Side-chain edits in a helical minibinder against ribonuclease VapC

Target, ribonuclease VapC from Acidobacteriota: MSESTLLDSNILIDYLRGRSEAVEFVEGLKTVPRISAVTVAELYAGVRDGREREVLDRLVASFEIVDVDEVIAVMGGLLKRQFARSHGIGIADAIIAATARVAGSKLATLNTKHFPMFPDIEAPYERA

Starting binder, 63 residues: SRYLRRRAAALARGASRYAGSPDPVVLRNVVRIQQLAEIGTELALRVARFILKMTRRRVARQQ

Co-folded model of the target and the binder:
């Protein structure tokens, strides 16, 4: 059984900025990482044209992208409904959580408080 | 810089070893690594190294 990793945008942003903890974590993964289509959208919302965009295109193409299908969308909506008031989670985080569950992937994120549906989740490194 | 050009050349050579692969994912990765090596920035070469590592792992699993 594959234990793939689903990467969150904040880890990928740290990786692109060259933060050593993120570089070590991402480059240490044993399998091709997965990312949500929502995470792809988040990365492209912040990218600048030119060489940054060219590098991002190739990085994203090297990952396994998990689309938001009906199953993931329904589960994400229900997770947001369940946790929005208590934890302030947004629809993007709820869809990412649903993606991890449906894909059977371990979610990697620094924003562990946004994922109360995963009570044992731990960040793979700390921002000092 | 001379340092970055040397890294780029090494990554491009590493990728070219897989240019004869029958696996279209591997072939696309070879092209991506070569394009990143031509960009030549520190970020591009970091990404190229990551893609090369993943490519090697993919080929190893097929054996």
């Amino acid at each position: 059984m594959s234990e793939s990793t689903l990467l969150d945008s904040n880890i990928l942003i740290d990786y692109l900025r060259g933060r050593s903890e993120a570089v070590e974590f991402v480059e240490g993964l044993k399998t091709v990482p997965r990312i949500s289509a929502v995470t792809v959208a988040e990365l492209y919302a912040g990218v600048r044209d030119g060489r940054e965009r060219e590098v991002l295109d190739r990085l994203v193409a090297s990952f396994e992208i998990v689309d938001v299908d009906e199953v993931i969308a329904v589960m994400g909506g229900l997770l947001k409904r369940q946790f929005a008031r208590s934890h302030g989670i947004g629809i993007a985080d709820a869809i990412i959580a649903a993606t991890a569950r449906v894909a059977g992937s371990k979610l990697a994120t620094l924003n562990t408080k946004h994922f109360p549906m995963f009570p044992d989740i731990e960040a793979p490194y700390e921002r000092a | 810089s001379r340092y970055l050009r040397r890294r780029a050349a090494a990554l491009a050579r590493g990728a070219s070893r897989y240019a004869g692969s029958p696996d279209p994912v591997v072939l696309r990765n070879v092209v991506r690594i070569q394009q990143l090596a031509e960009i030549g920035t520190e970020l591009a070469l970091r990404v190229a190294r990551f893609i090369l590592k993943m490519t090697r792992r993919r080929v190893a699993r097929q054996q």

The site on the target combines nonpolar residues (Y15, L16, V26, V32, P33, V55, L59, F63) with charged ones (E27, K30, R51, R58). The binder meets it with helices 2 and 3. All structures here, and all gains, losses and ties in binding, are computational estimates rather than measurements. Each mutant is made from the current lead, initially the starting binder, and edit positions always refer to the binder.

The first mutant has A to N at position 44 and R to K at position 57. Of the two, the current lead and this mutant, the better predicted binder is the lead. A44 grazes target V55, while R57 hydrogen-bonds to the target's L29 backbone and rests on its K30. The mutant cannot be placed reliably, so neither edit can be singled out.

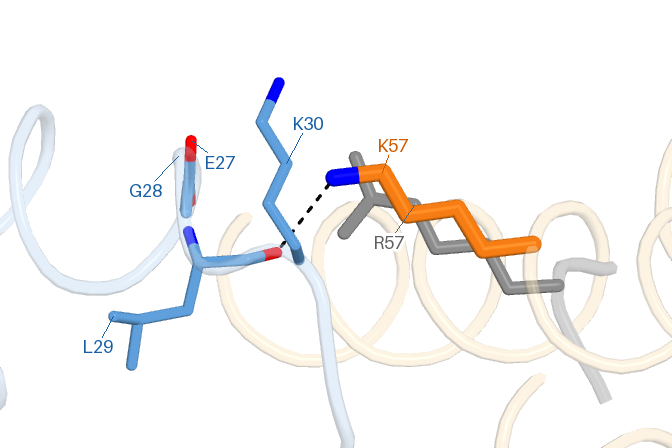
R to K at position 57 near target E27, L29 and K30, with the old side chain gray, the new one orange and the target blue. In every panel, a dashed line is a polar contact in that particular model; the text goes by what most predictions agree on, which may be fewer bonds.

With R to E at position 32, predicted binding stays put. This helix 2 residue still lies against target R58 and A61 and now forms a salt bridge with R58. Lost packing at binder I39 and F50 may offset that gain, and the lead is retained.

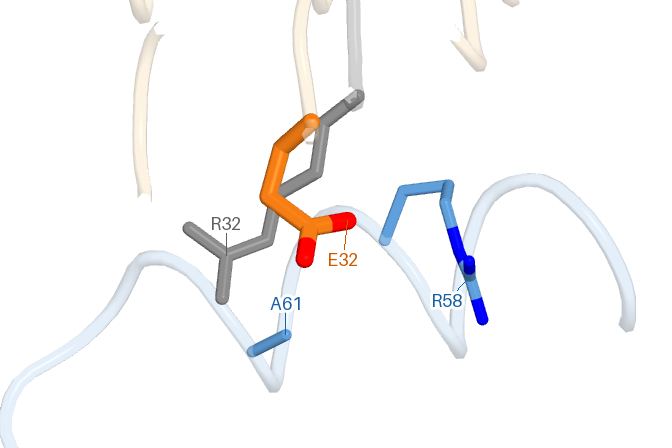
R to E at position 32, with target R58 and A61.

T to W at position 41 with I to Q at position 51 presumably makes the binder inferior to the current lead. T41, in a loop, only brushes target R51, and I51 packs against target S62. No dependable pose emerges; the bulky indole or the polar amide could be responsible.

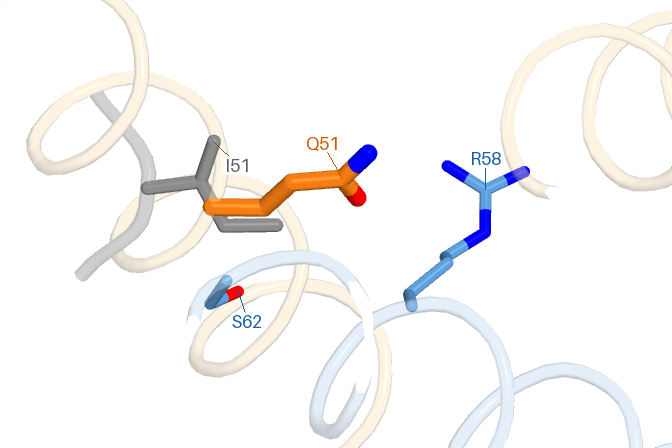
I to Q at position 51, with target R58 and S62.

Binding-wise, the mutant with R to A at position 61 is predicted to be unchanged. R61, late in helix 3, just reaches target K30 and T31, and alanine makes no lasting contact. The arginine appears dispensable, but the edit is not adopted.

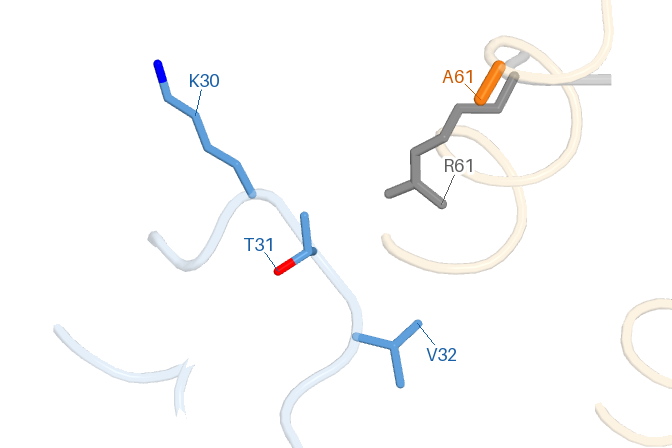
R to A at position 61, with target K30, T31 and V32.

Between the current lead and a mutant with A to Y at position 44 and F to S at position 50, the prediction favors the lead. F50 sits among target V26, E27, P33, L59 and F63, a largely nonpolar pocket that serine could hardly fill. The mutant has no reliable pose, though the added bulk at 44 may share the blame.

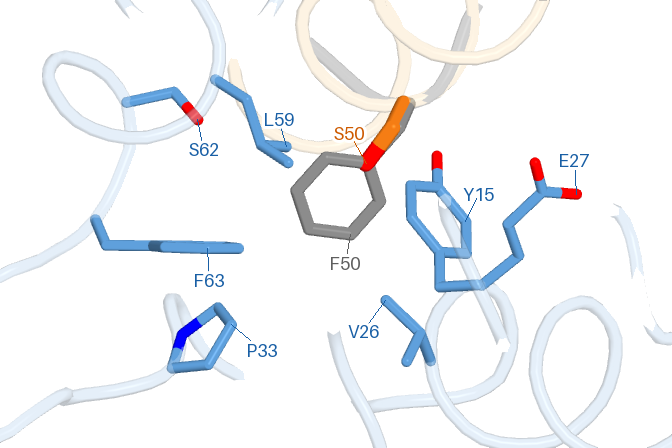
F to S at position 50, laid onto the earlier design's pose, with target V26, P33, L59 and F63.

With F to V at position 50 and R to W at position 61, modelled binding goes down. Again the pose is uncertain. Valine is nonpolar but much shorter than phenylalanine, suggesting that the pocket needs reach as well, although tryptophan beside target K30 and T31 is not tested alone.

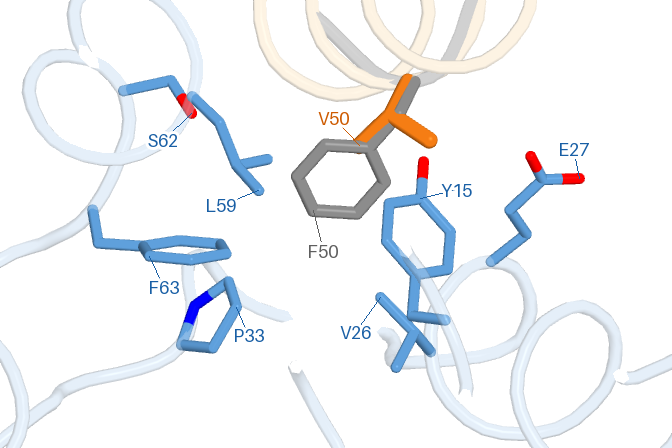
F to V at position 50, laid onto the earlier design's pose, with target V26, P33, L59 and F63.

M to R at position 54 with A to R at position 60 is expected to leave the binder on par with the current lead, which stays. Residue 54 shifts from target V32 to P33, perhaps packing through arginine's aliphatic stem. Residue 60 makes no persistent contact in either form.

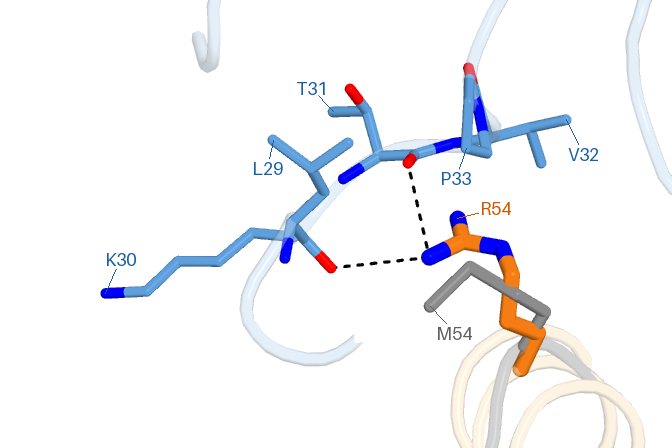
M to R at position 54, with target V32 and P33.

For K to L at position 53, predicted binding is greatly improved. K53 in helix 3 barely reaches target E27, whereas leucine packs against it, and binder M54 gains contact with target P33. A compact, helix-favoring side chain may seat this stretch better than a flexible lysine, though the contacts only partly explain so large an effect. This mutant becomes the current lead.

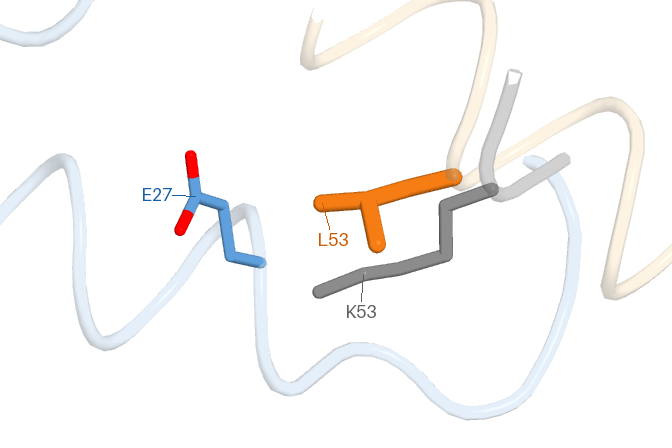
K to L at position 53, with target E27.

Of the current lead and a mutant with R to L at position 32 and I to V at position 39, the better predicted binder is the mutant. In the lead, R32 touches only target A61; leucine spans R58, A61 and S62 and brings no positive charge near R58. Residue 39 remains marginal, near target R51, while binder R28 gains a hydrogen bond to the target's S62 backbone. The credit cannot be divided, and both edits are carried forward.

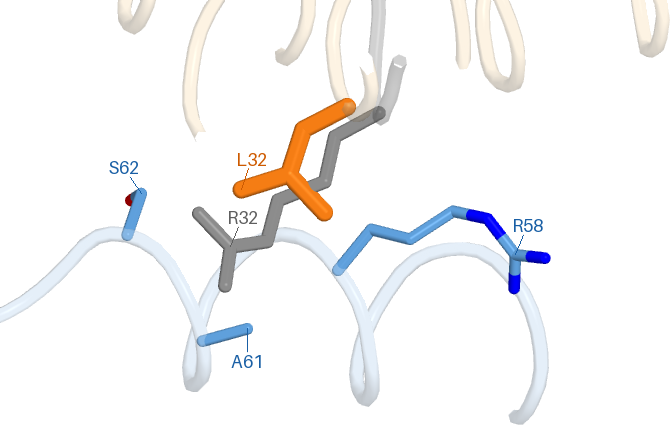
R to L at position 32, with target R58, A61 and S62.

With Q to E at position 35 and R to L at position 57, computed binding goes up. Residue 35 exchanges a hydrogen bond to target R58 for a salt bridge. Residue 57 gives up hydrogen bonds to the target's E27 and L29 backbone and lies along its K30, T31 and V32. Better charge matching, broader loop packing or both may account for the gain, and the pair joins the lead.

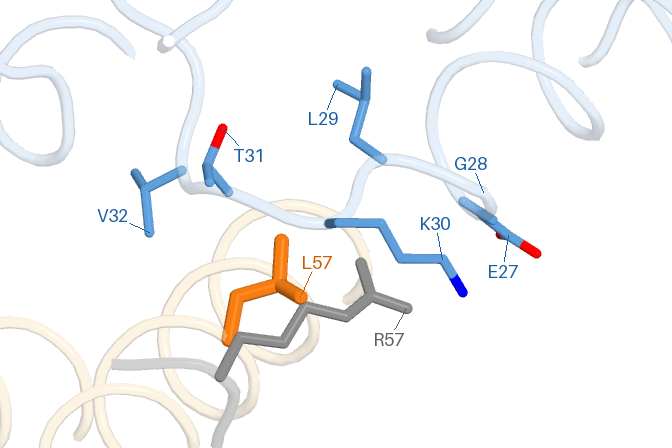
R to L at position 57, with the target segment from E27 to V32.

R to Y at position 28 presumably leaves the binder inferior to the current lead. R28 in helix 2 hydrogen-bonds to the backbone of target A61 and S62 and packs on S62, while tyrosine merely leans on A61. Arginine's several donors probably suit the carbonyls at this end of the target helix.

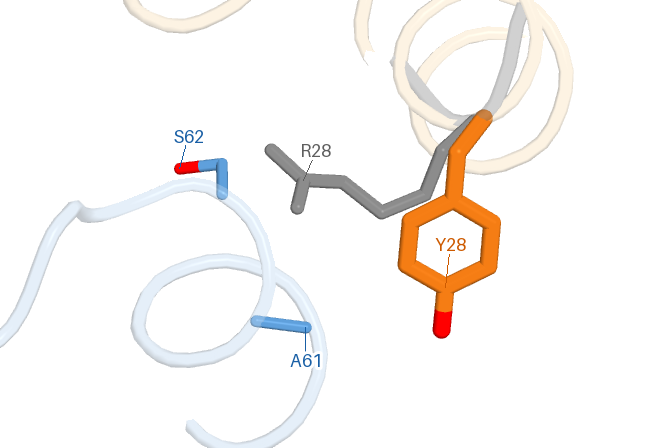
R to Y at position 28, with target A61 and S62.

The mutant with F to I at position 50 and I to E at position 51 is predicted to be severely impaired. In the lead, F50 contacts target Y15, V26, P33, L59 and F63, and I51 contacts S62; the mutant finds no trustworthy pose. Losing the ring and placing a charge beside the pocket are both plausible causes.

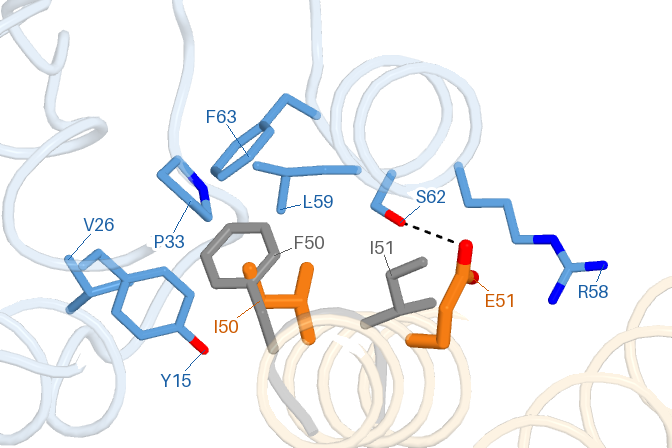
F to I at position 50 and I to E at position 51, with target Y15, V26, P33, L59, S62 and F63.

Comparing the current lead with R to M at position 46, the prediction favors neither. Arginine lies on target L16 and G18, and methionine on Y15 and L16, so a long aliphatic stem may be enough here. Binder V47 and F50 gain packing while M54 loses some, and the lead stands.

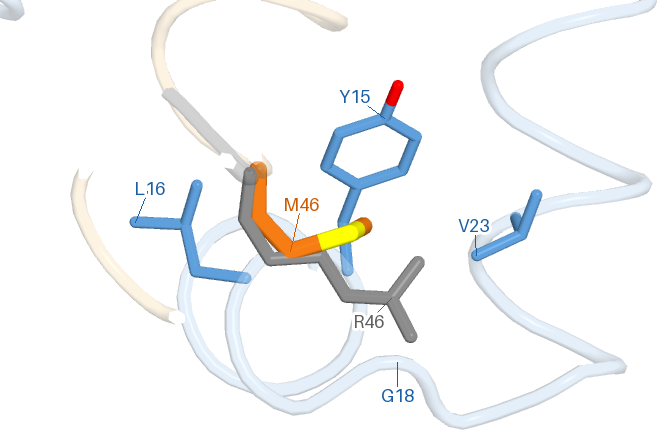
R to M at position 46, with target Y15, L16 and G18.

With L to F at position 36 and A to F at position 44, predicted binding drops sharply. Residue 36 keeps target V55 and R58, and residue 44 now presses on V55 too. However, binder R28 loses target S62 and binder L32 loses target A61, suggesting that two rings crowding V55 displace helix 2.

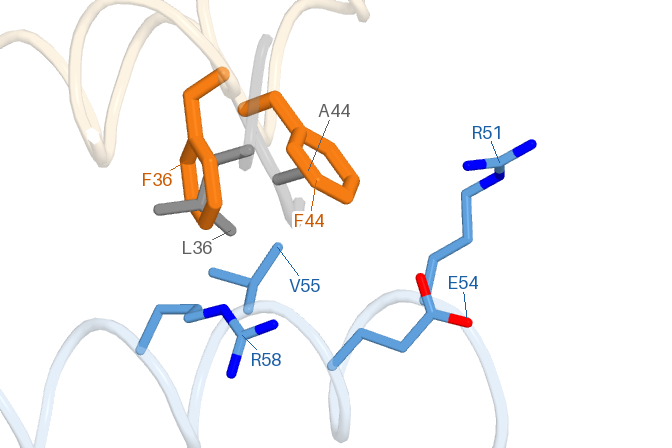
L to F at position 36 and A to F at position 44, with target V55 and R58.

V to T at position 39 with R to S at position 49 is expected to make the binder weaker than the current lead. V39, which rests on target R51 in this model, loses that contact as threonine. Serine is too short to keep R49's salt bridge with target E27. Either loss could matter.

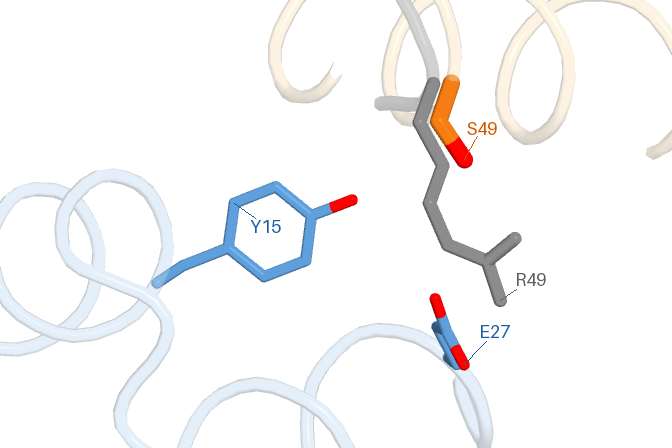
R to S at position 49, with target Y15 and E27.

Modelled binding is impaired for L to Q at position 32 with R to K at position 49. Lysine preserves the bridge to target E27. Glutamine hydrogen-bonds to target R58 but lets go of A61 and S62, and binder R28 also loses S62. This points toward position 32 without isolating it.

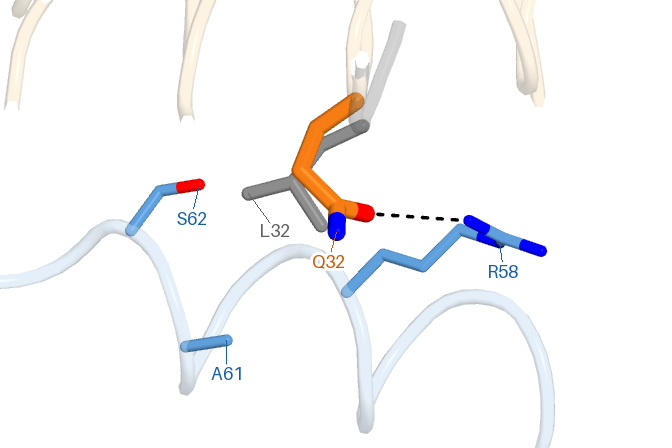
L to Q at position 32, with target R58, A61 and S62.

Of the current lead and the mutant with L to F at position 57, the better predicted binder is the lead. Leucine covers target K30, T31 and V32, whereas phenylalanine moves to L29 and K30, and binder V39 loses target R51. The flat ring apparently fits this loop less well.

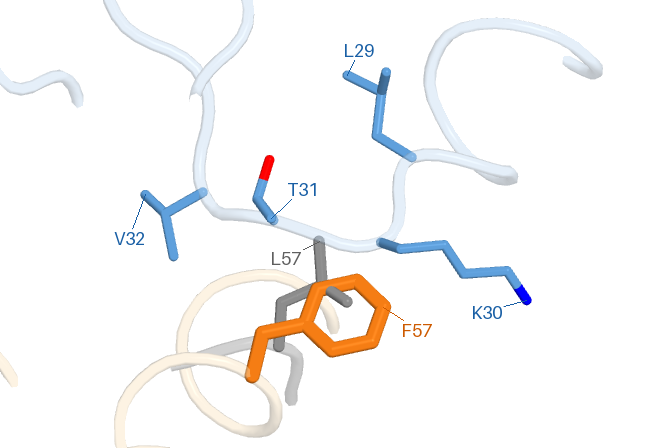
L to F at position 57, with target L29, K30, T31 and V32.

With L to I at position 32 and L to H at position 43, computed binding goes down. Isoleucine keeps target R58 but not A61 or S62, perhaps because it branches closer to the backbone. Histidine keeps target L16 and V55 but loses E52, and puts a polar ring on a nonpolar patch. Their effects cannot be separated.

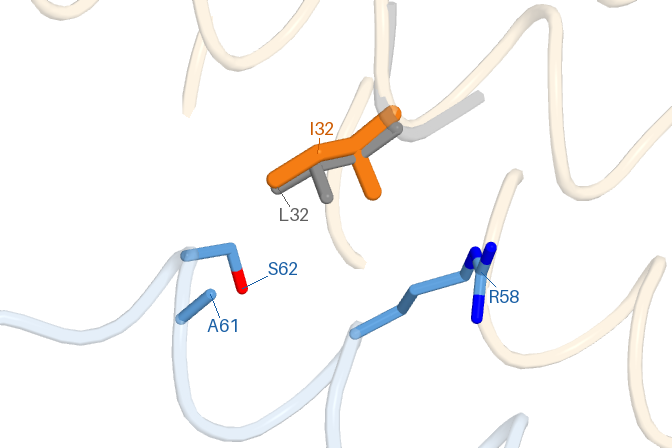
L to I at position 32, with target R58, A61 and S62.

The best design overall carries L32, E35, V39, L53 and L57. It is predicted to bind far better than the starting binder, with a confidently modelled interface.

Final binder: SRYLRRRAAALARGASRYAGSPDPVVLRNVVLIQELAEVGTELALRVARFILLMTRLRVARQQ

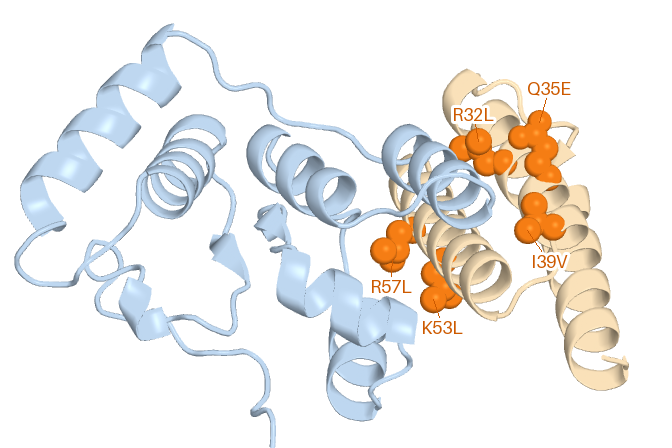
The final complex, with the target pale blue, the binder pale orange and side chains that differ from the start as orange spheres.

For this target, the predictions favor a nonpolar core: binder F50 in the pocket of target Y15, V26, P33, L59 and F63, flanked by binder L36, L43 and V47 around target V55 and binder I51 on target S62. They favor leucine at 53 against target E27, at 57 along target K30 to V32, and at 32 across target R58, A61 and S62. At the rim they favor R28 for the target's A61 and S62 backbone, E35 opposite target R58, and a basic residue at 49 opposite target E27. Positions 46, 54, 60 and 61 tolerate some change. They disfavor aromatic rings at 28 and 57 and, on evidence from paired edits only, smaller residues at 50, polar ones at 43 and 51, and added bulk at 36 and 44.